Designing a nanobody against an M67 family peptidase

The target is an M67 family peptidase from the Terrabacteria group, and the binder is a nanobody; both chains are numbered sequentially.

Target sequence: MLAGGSDSLVIERIHLNDMVAHADAEYPNECCGLLSGSGLVAKRIHRMTNTEASPVLYVMDPREQIRVFDDIDQQGEDLIAIYHSHTHTEAYPSPTDVRLAYYPDSIYLIVSLSDRAAPVARAFRIVDSVISEVPVEVR

Starting nanobody sequence: QVQLVESGGGLVQPRGSLRLSCAASGFTDNILGMSWYRQAPGKEREMVSTIIFKPVFTNYSDSVKGRFTISRDNAKNTVYLHMNSLKPEDTAVYYCNAYGRDDEPWGQGTQVTVSS

Predicted starting complex, target first:
Amino acid sequence: MLAGGSDSLVIERIHLNDMVAHADAEYPNECCGLLSGSGLVAKRIHRMTNTEASPVLYVMDPREQIRVFDDIDQQGEDLIAIYHSHTHTEAYPSPTDVRLAYYPDSIYLIVSLSDRAAPVARAFRIVDSVISEVPVEVR
Amino acid sequence: QVQLVESGGGLVQPRGSLRLSCAASGFTDNILGMSWYRQAPGKEREMVSTIIFKPVFTNYSDSVKGRFTISRDNAKNTVYLHMNSLKPEDTAVYYCNAYGRDDEPWGQGTQVTVSS
């Protein structure tokens, strides 16, 4: 626990590796998914279907979202973050990402494959179109 | 089992507004979310908006984003579709659909007609 500092999104190495693998498997299309757990500590990753099959846009299937949200609730967890990949741009919210950030309470985690040999993951809050970065701690 | 009843449809002028209601009755504790769909004559039924109850998440089709708002009144087990800036192409029968653990019932629909 960091004394006097800002809270970090805490993920396990296996979660980061899974998100990168998911992003790589869907390349050149964007992938998307969810992180659930307690507080800012992720416990599970949920790969989701991107219904757009697009390199610049992701849209989660509503029925899949509902089923996964119900599972998260049944396990006594909370939704912590929504993740997606950028296939050609940096790990930073695009104007489209800001416009479609319907969950102001969620962290948005972006995995960039602009350099596929060196994937980058960064996390943000997007509230009223204002982007603020959330530190990511990998354990 | 869950039953859904839509109401609030009608005839409206372009750029006008309507509020549709979808009231749920029965074993409503099993409902996890609700959607509005619409079907215009000669077209397939299409999703308009979805609300997931926990956590609260809303989604909109591109054609209605910025003009329509979905909301829920938990005390009444009712979901609303607030439609603003209506256009003739919004003319359709609007249906609500619930996503439950056991069932995905549909309402019978309510007609919205936007005069040209």

Everything said here about structures and about better or worse binding is computed by a structure prediction model, not measured, and may not reflect how the real molecules behave.

Suppose two replacements are made together in the starting nanobody: Phe57→Met in CDR2 and Asp103→Ser in CDR3. Phe57 lies against the target's Gln65, Phe69 and Tyr103, while Asp103 has no steady contact with the target. Does the pair help? It is predicted to improve binding, so both replacements are carried forward into the parent sequence. Met57 keeps its contacts with Phe69 and Tyr103 but gives up Gln65, and the binder's Pro55 now reaches Tyr103 as well. Methionine is flexible and greasy, which probably suits this aromatic patch, though the pair doesn't show how much either replacement contributes.

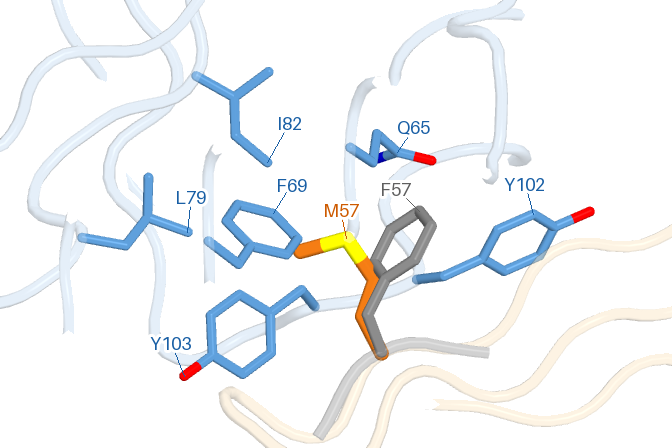
Phe57→Met, with the old side chain in gray, the new one in orange and target residues including Gln65, Phe69 and Tyr103 in blue. The close-ups each come from a single predicted structure, whose polar contacts are dashed; some don't hold up in repeat predictions, and the text doesn't count them.

What if the next variant changes CDR1 and CDR2 at once, with Leu32→Arg, Gly33→Tyr and Thr58→Val? In the parent sequence, Leu32 rests on the target's Ile66 and Asp70, Gly33 comes only lightly near Ile66, and Thr58 grazes Tyr102. This variant ranks far lower, and the parent sequence stays as it was. The model no longer settles on a reliable placement, so there are no new contacts to read. One possible reason is bulk: tyrosine is far larger than the glycine it replaces beside Ile66. The other two replacements could equally be at fault.

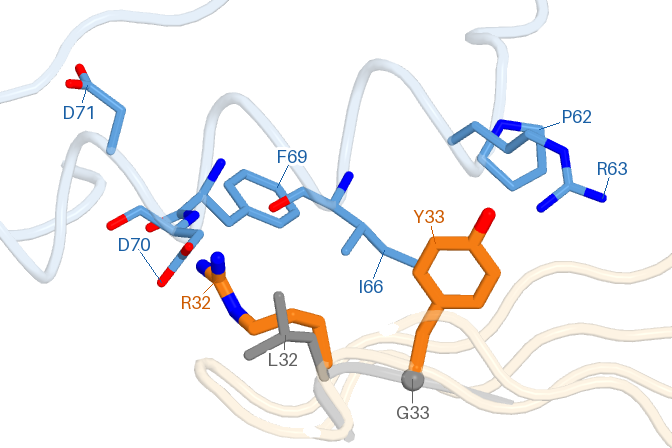
Leu32→Arg and Gly33→Tyr, laid onto the earlier design's pose, near target residues including Ile66 and Asp70.

Now consider a single replacement, Arg101→Gln in CDR3. Arg101 forms a salt bridge with the target's Asp70, on a helix. Can a neutral polar side chain take over? Here the answer is no: the variant is expected to bind far worse, and it is not kept. The predicted placement becomes unreliable. Glutamine has no charge with which to answer Asp70, and losing that attraction is the likely reason.

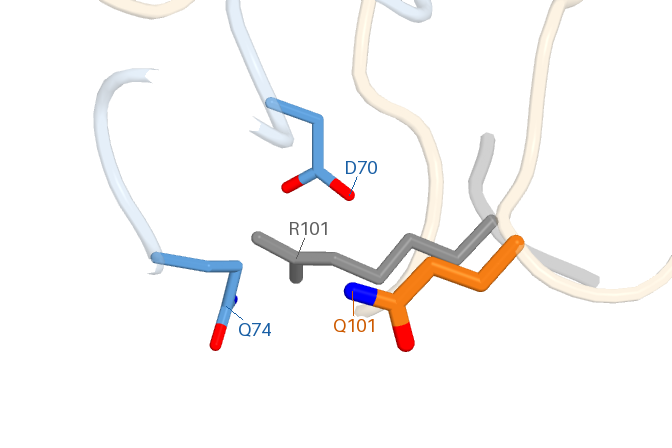
Arg101→Gln, with the target's Asp70 and Gln74.

How about Tyr99→Ile, also in CDR3? Tyr99 sits on the target's Arg63 and Ile66, so the question is whether a smaller, purely greasy side chain can hold the same spot. It ranks higher than the parent sequence and becomes part of it. Ile99 touches Arg63, Ile66 and also Arg67. Around it, Met47 gains contact with Pro62, Thr50 with Ile66 and Asn59 with Tyr102, while Ile52 lets go of Ile66, Pro55 of Tyr103, and Asn97 loses a hydrogen bond to Arg63. Since this replacement stands alone, the gain is its own, perhaps because a compact greasy side chain lets the neighboring residues settle closer.

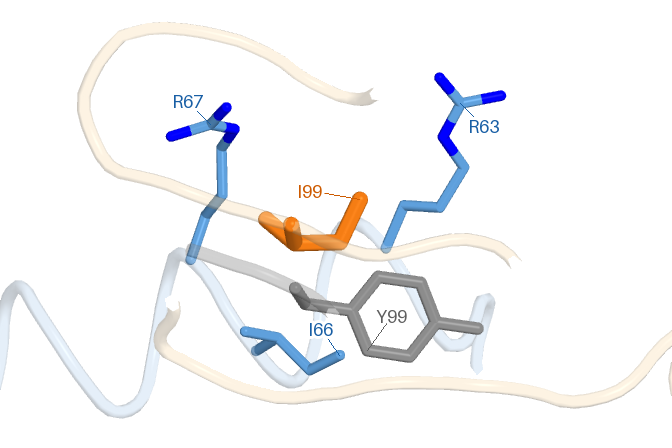
Tyr99→Ile, with the target's Arg63, Ile66 and Arg67.

Would a broader shift toward greasy and aromatic side chains go further? The next variant combines Asn59→Ile in CDR2 with Ile99→Val, Arg101→Tyr and Glu104→Tyr in CDR3. Asn59 hydrogen-bonds to the target's Gln65 and Tyr103 and lies on Tyr102; Ile99 covers Arg63, Ile66 and Arg67; Arg101 pairs with Asp70; and Glu104 forms salt bridges with Arg63 and Arg67. Binding is predicted to be hurt badly, and none of the four is carried forward. No dependable pose remains. The variant removes two charged partners of the target at once, which may well account for the loss, but the replacements can't be separated.

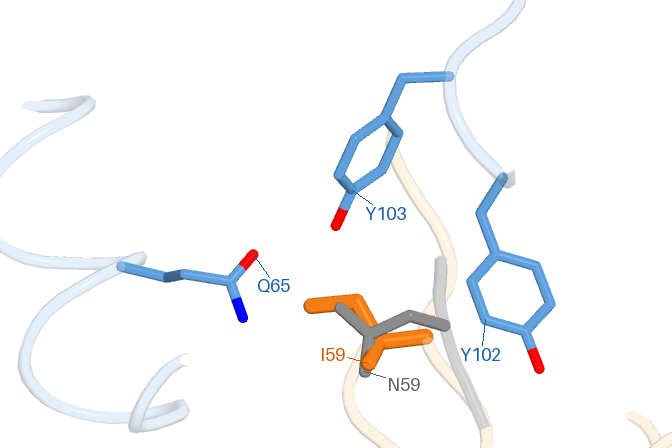
Asn59→Ile, laid onto the earlier design's pose, with the target's Gln65, Tyr102 and Tyr103.

Does a position at the edge of the contact matter? Take Ile51→Phe in CDR2, where Ile51 makes only slight contact with the target's Ile66. The model sees next to no difference, and the parent sequence is left unchanged. Phe51 has no steady contact with the target, which fits a position with little direct say in binding.

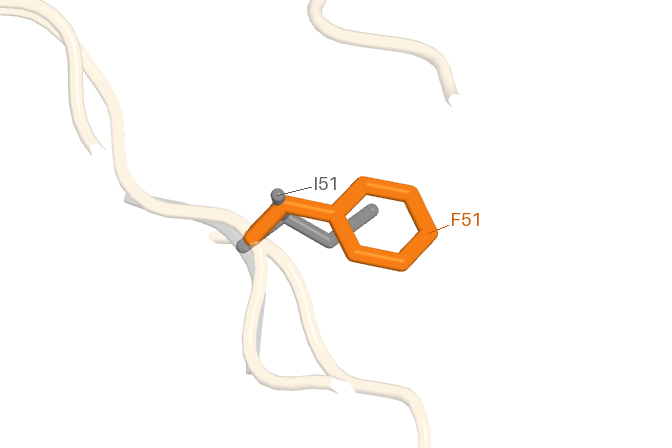
Ile51→Phe, with no target residue close enough to be drawn.

Asp29→Ser, in CDR1, goes a step further from the target: Asp29 has no steady contact with it at all. Is such a replacement harmless? Not according to the model, which expects it to hurt binding, so Asp29 stays. Ser29 doesn't meet the target either, and the contacts offer no explanation.

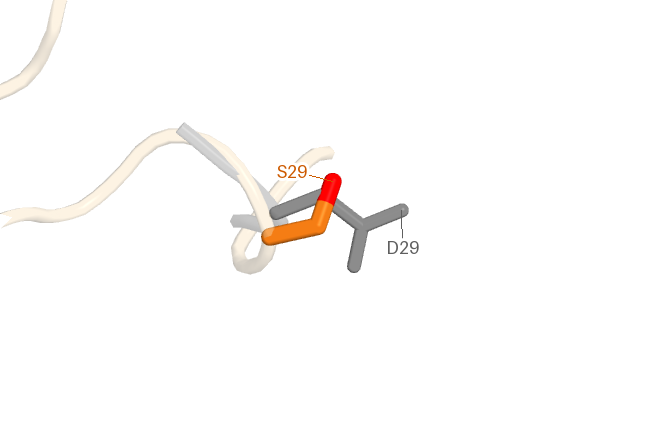
Asp29→Ser, with no target residue close enough to be drawn.

Next, Met34→Tyr in CDR1 is paired with Thr50→Ala in CDR2. Met34 sits at the fringe of the target's Ile66, and Thr50 rests on both Pro62 and Ile66. What happens when one side chain grows and the other shrinks? The variant ranks lower, and the parent sequence stands. Tyr34 still only skims Ile66, while Ala50 keeps Pro62 but loses Ile66. Ile52 picks up Ile66 and Asn97 regains a hydrogen bond to Arg63, but Asn59 loses Tyr102 and Lys65 loses Arg99. Alanine's smaller size probably explains its lost contact, though not necessarily the whole drop.

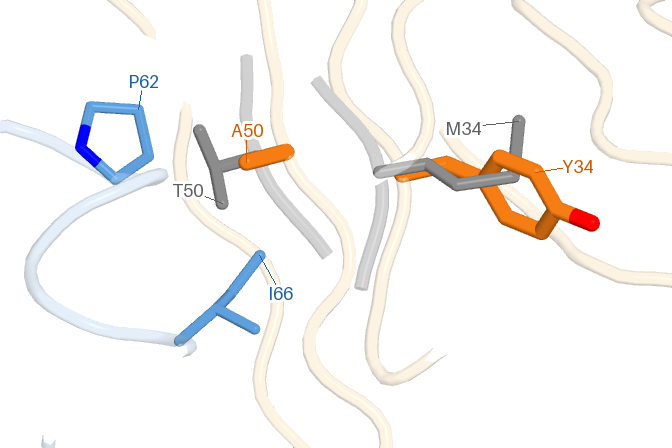
Thr50→Ala and Met34→Tyr, with the target's Pro62 and Ile66.

Can CDR3's greasy anchor be made longer while the other loops change too? This variant brings together Gly33→Asn, Pro55→Gly and Ile99→Met. Gly33 lies at the margin of the target's Ile66, Pro55 at the margin of Phe69, and Ile99 firmly on Arg63, Ile66 and Arg67. It is predicted to bind far worse, and all three replacements are dropped. The model offers no trustworthy placement, so the contacts can't say which replacement does the damage.

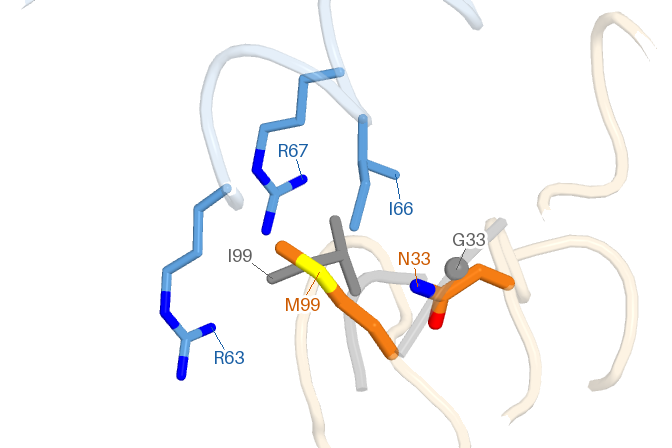
Ile99→Met and Gly33→Asn, with the target's Arg63, Ile66 and Arg67.

What about gentler changes, Ser35→Asn in CDR1 and Ile52→Val in CDR2? Ser35 has faint contact with the target's Pro62 and Ile66, and Ile52 lies on Phe69. The result is close to a tie, and the parent sequence is retained. Asn35 behaves much as Ser35 did. Val52 covers both Ile66 and Phe69, while Leu32 loses its hold on Ile66. Valine and isoleucine are both greasy and similar in shape, which may be why so little changes.

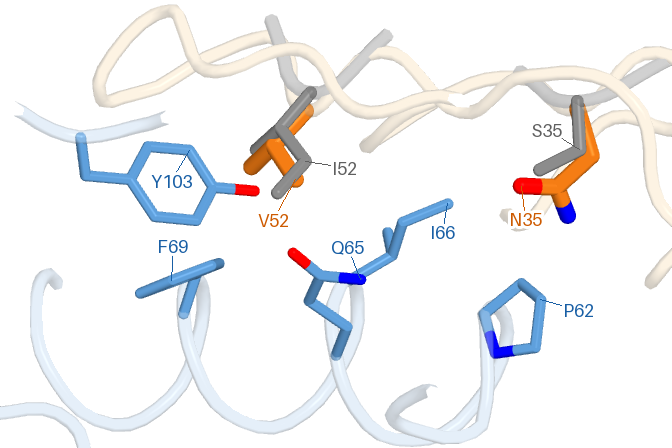
Ile52→Val and Ser35→Asn, with target residues including Pro62, Ile66 and Phe69.

Suppose Gly33→Ile in CDR1 is joined by Arg101→Ser in CDR3. Gly33 just reaches the target's Ile66, and Arg101 holds its salt bridge to Asp70. Would extra grease on one side make up for a lost charge on the other? The pair is expected to hurt binding severely, and neither replacement is kept. No firm pose survives. Serine is too short and uncharged to replace arginine's pairing with Asp70, a plausible cause, but the bulkier residue 33 may share the blame.

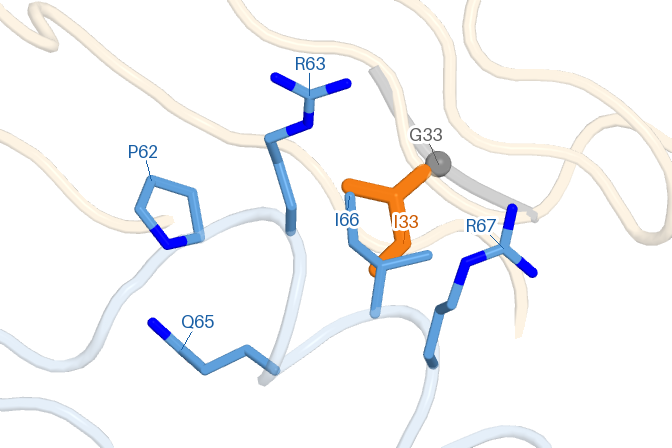
Gly33→Ile, laid onto the earlier design's pose, with target residues including Arg63, Ile66 and Arg67.

Now Arg101→Gln returns, this time with Val56→Gly in CDR2 and Gly100→Val in CDR3. Val56 has no steady contact with the target, Gly100 gives a backbone hydrogen bond to Arg67, and Arg101 still pairs with Asp70. Does the company change the answer? It does: this variant is predicted to improve binding, and all three replacements join the parent sequence. Val100 keeps the backbone hydrogen bond to Arg67, and Gln101 makes one through its own backbone. The salt bridge to Asp70 is gone, as is Leu32's contact with Ile66. Perhaps the new backbone bond helps offset the missing charge, but the model doesn't reveal which partner makes Gln101 acceptable.

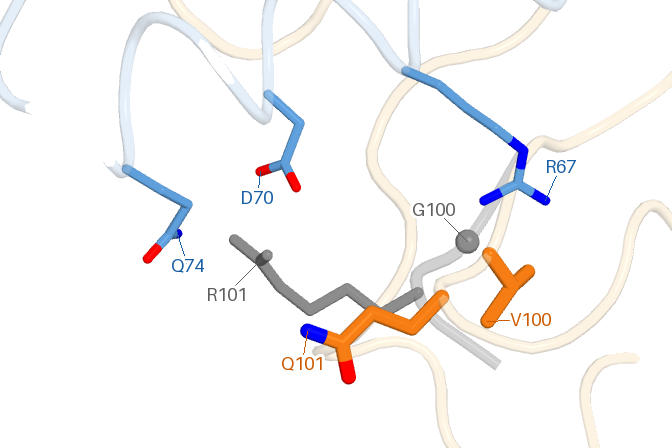
Arg101→Gln and Gly100→Val, with the target's Arg67, Asp70 and Gln74.

Two other earlier replacements come back as well: Asp29→Ser and Ile51→Phe, alongside Ile99→Val and Ser103→Gln in CDR3. Asp29 has no steady contact, Ile51 lightly meets the target's Ile66, Ile99 covers Arg63, Ile66 and Arg67, and Ser103 only skims Arg67. Do they work as a set? The set ranks higher, and all four replacements are carried forward. Val99 holds the same three target residues as Ile99 did, as expected of a similar greasy side chain. Phe51 and Gln103 make only slight contact, Ser29 none. Tyr37 gains Pro62 and Ile52 gains Gln65, but the gain can't be credited to any one replacement.

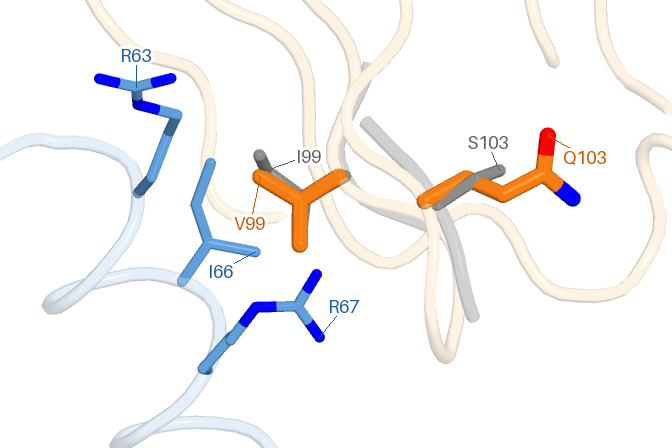
Ile99→Val and Ser103→Gln, with the target's Arg63, Ile66 and Arg67.

What if charges are rearranged, with Asn59→Asp in CDR2 and Val99→Thr and Glu104→Arg in CDR3? Asn59 hydrogen-bonds to the target's Gln65 and Tyr103 and lies on Tyr102, Val99 covers Arg63, Ile66 and Arg67, and Glu104 pairs with Arg63 and Arg67. The variant is predicted to bind far worse, leaving the parent sequence in place. The nanobody takes up a different pose: Asp59 now pairs with Arg63 and Arg67, Arg104 pairs with Asp70 and Asp73 and also touches Phe69, and Thr99 meets Ile66 and Phe69. Reversing the charge at 104 probably drives it away from the target's arginines. New salt bridges, evidently, don't guarantee a better ranking.

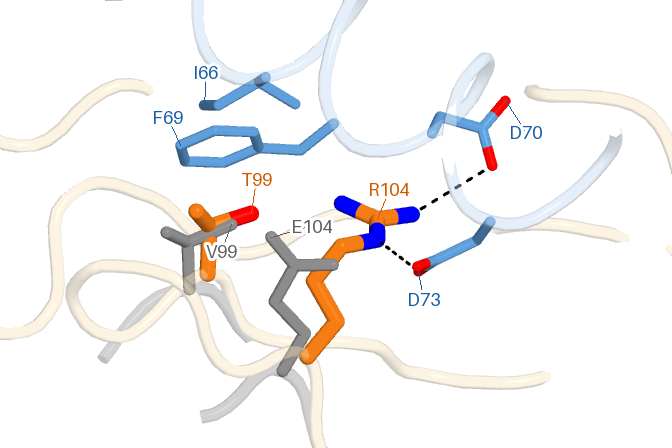
Glu104→Arg and Val99→Thr, with the old binder laid onto the new pose, near the target's Ile66, Phe69, Asp70 and Asp73.

Could the center of the site take Gly33→Leu, Thr50→Ile and Met57→Glu? Gly33 is at the edge of the target's Ile66, Thr50 rests on Pro62 and Ile66, and Met57 lies on Phe69 and Tyr103. Binding is expected to be much worse, and the parent sequence is unchanged. The pose is lost. Glutamate brings a charge to an aromatic patch where methionine was at home, a likely problem, though the other two replacements may add to it.

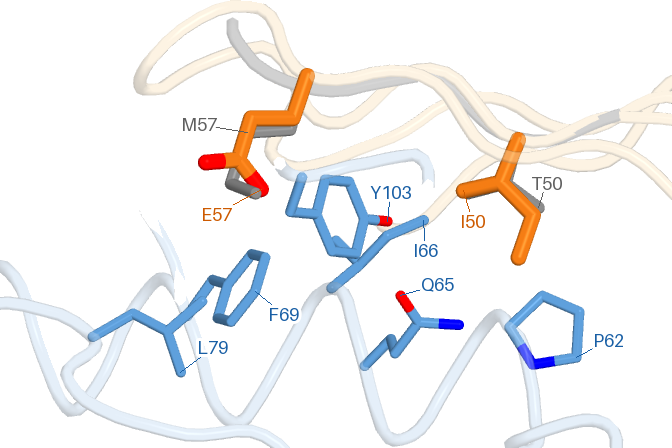
Met57→Glu and Thr50→Ile, laid onto the earlier design's pose, with target residues including Pro62, Ile66, Phe69 and Tyr103.

Does a positive charge do better at 57? Met57→Arg is tried with Thr58→Ser in CDR2 and Asp102→Gly and Glu104→Gln in CDR3. Met57 lies on the target's Phe69 and Tyr103, Thr58 brushes Tyr102 and Tyr103, Asp102 has no steady contact, and Glu104 pairs with Arg63 and Arg67. This variant also ranks far lower and is set aside, with no pose to rely on. Glutamine is close to glutamate in size but lacks its charge, so the lost salt bridges are a reasonable suspect, together with the charge placed at 57.

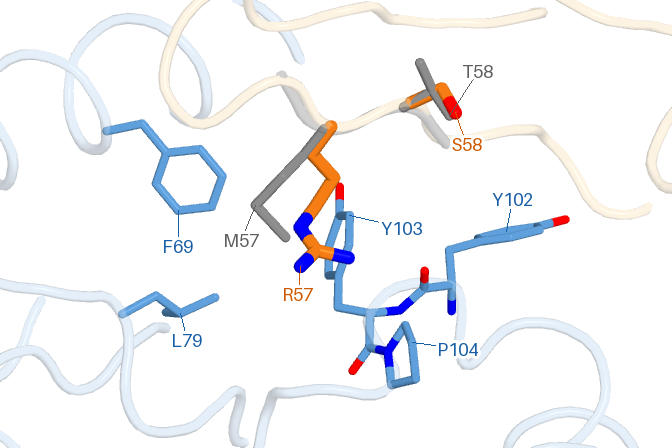
Met57→Arg and Thr58→Ser, laid onto the earlier design's pose, with target residues including Phe69, Tyr102 and Tyr103.

And if 57 becomes aromatic again, but larger? Met57→Trp comes with Leu32→Arg in CDR1 and Ile52→Lys in CDR2. Leu32 lies on the target's Asp70, Ile52 on Gln65, Ile66 and Phe69, and Met57 on Phe69 and Tyr103. The model predicts far worse binding, and the parent sequence remains. Its placement of the variant can't be trusted. Lysine puts a charge where isoleucine met greasy Ile66 and Phe69, which may be part of the trouble, but the three replacements are not separated.

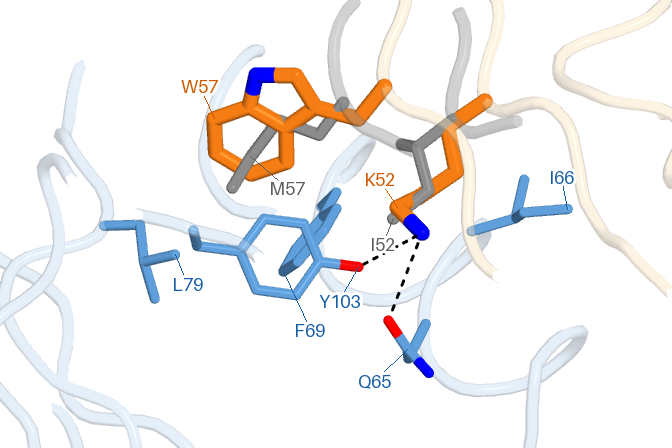
Ile52→Lys and Met57→Trp, with target residues including Ile66, Phe69 and Tyr103.

The best design overall is therefore the parent sequence that took in Asp29→Ser, Ile51→Phe, Ile99→Val and Ser103→Gln on top of the earlier gains. It is predicted to bind far better than the starting nanobody.

Final nanobody sequence: QVQLVESGGGLVQPRGSLRLSCAASGFTSNILGMSWYRQAPGKEREMVSTFIFKPGMTNYSDSVKGRFTISRDNAKNTVYLHMNSLKPEDTAVYYCNAVVQDQEPWGQGTQVTVSS

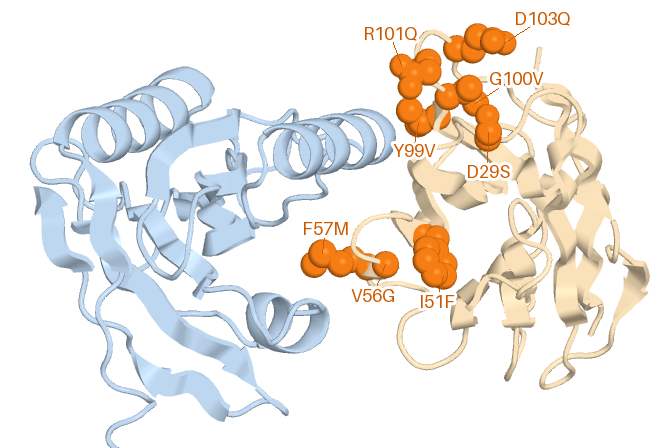
The whole final complex, with the target in pale blue, the binder in pale orange and the side chains that differ from the start as orange spheres.

What, then, does this target want from a binder? The predictions favor a greasy center flanked by matched charges. At 99, a compact, branched greasy side chain fits over Arg63, Ile66 and Arg67: isoleucine improves on tyrosine by itself, and valine serves in the final design, while methionine and threonine appear only in losing combinations. At 52, isoleucine or valine suits Ile66 and Phe69, and lysine is best avoided. At 57, methionine is the favored choice against Phe69 and Tyr103; glutamate, arginine and tryptophan all occur in variants that fare far worse, though never alone.

Around that center, Glu104 answers Arg63 and Arg67, and every variant that replaces it ranks far lower, always with other changes present. Asn59, which bonds to Gln65 and Tyr103, is also worth keeping, with the same caution. Lys54 pairs with Asp73 and Asp62 with Arg99 in the final model, but neither is tested. Keeping Gly33 small looks prudent, since every larger residue tried there comes in a variant that fares far worse. Thr50 seems worth keeping for its contact with Pro62 and Ile66.

Position 101 calls for the most care. Arginine can pair with Asp70, and glutamine alone in its place is costly, yet glutamine belongs to the best design once Gly56 and Val100 are present. Positions 29 and 51 also fare differently alone and in company, so a replacement is best judged in the sequence that will carry it.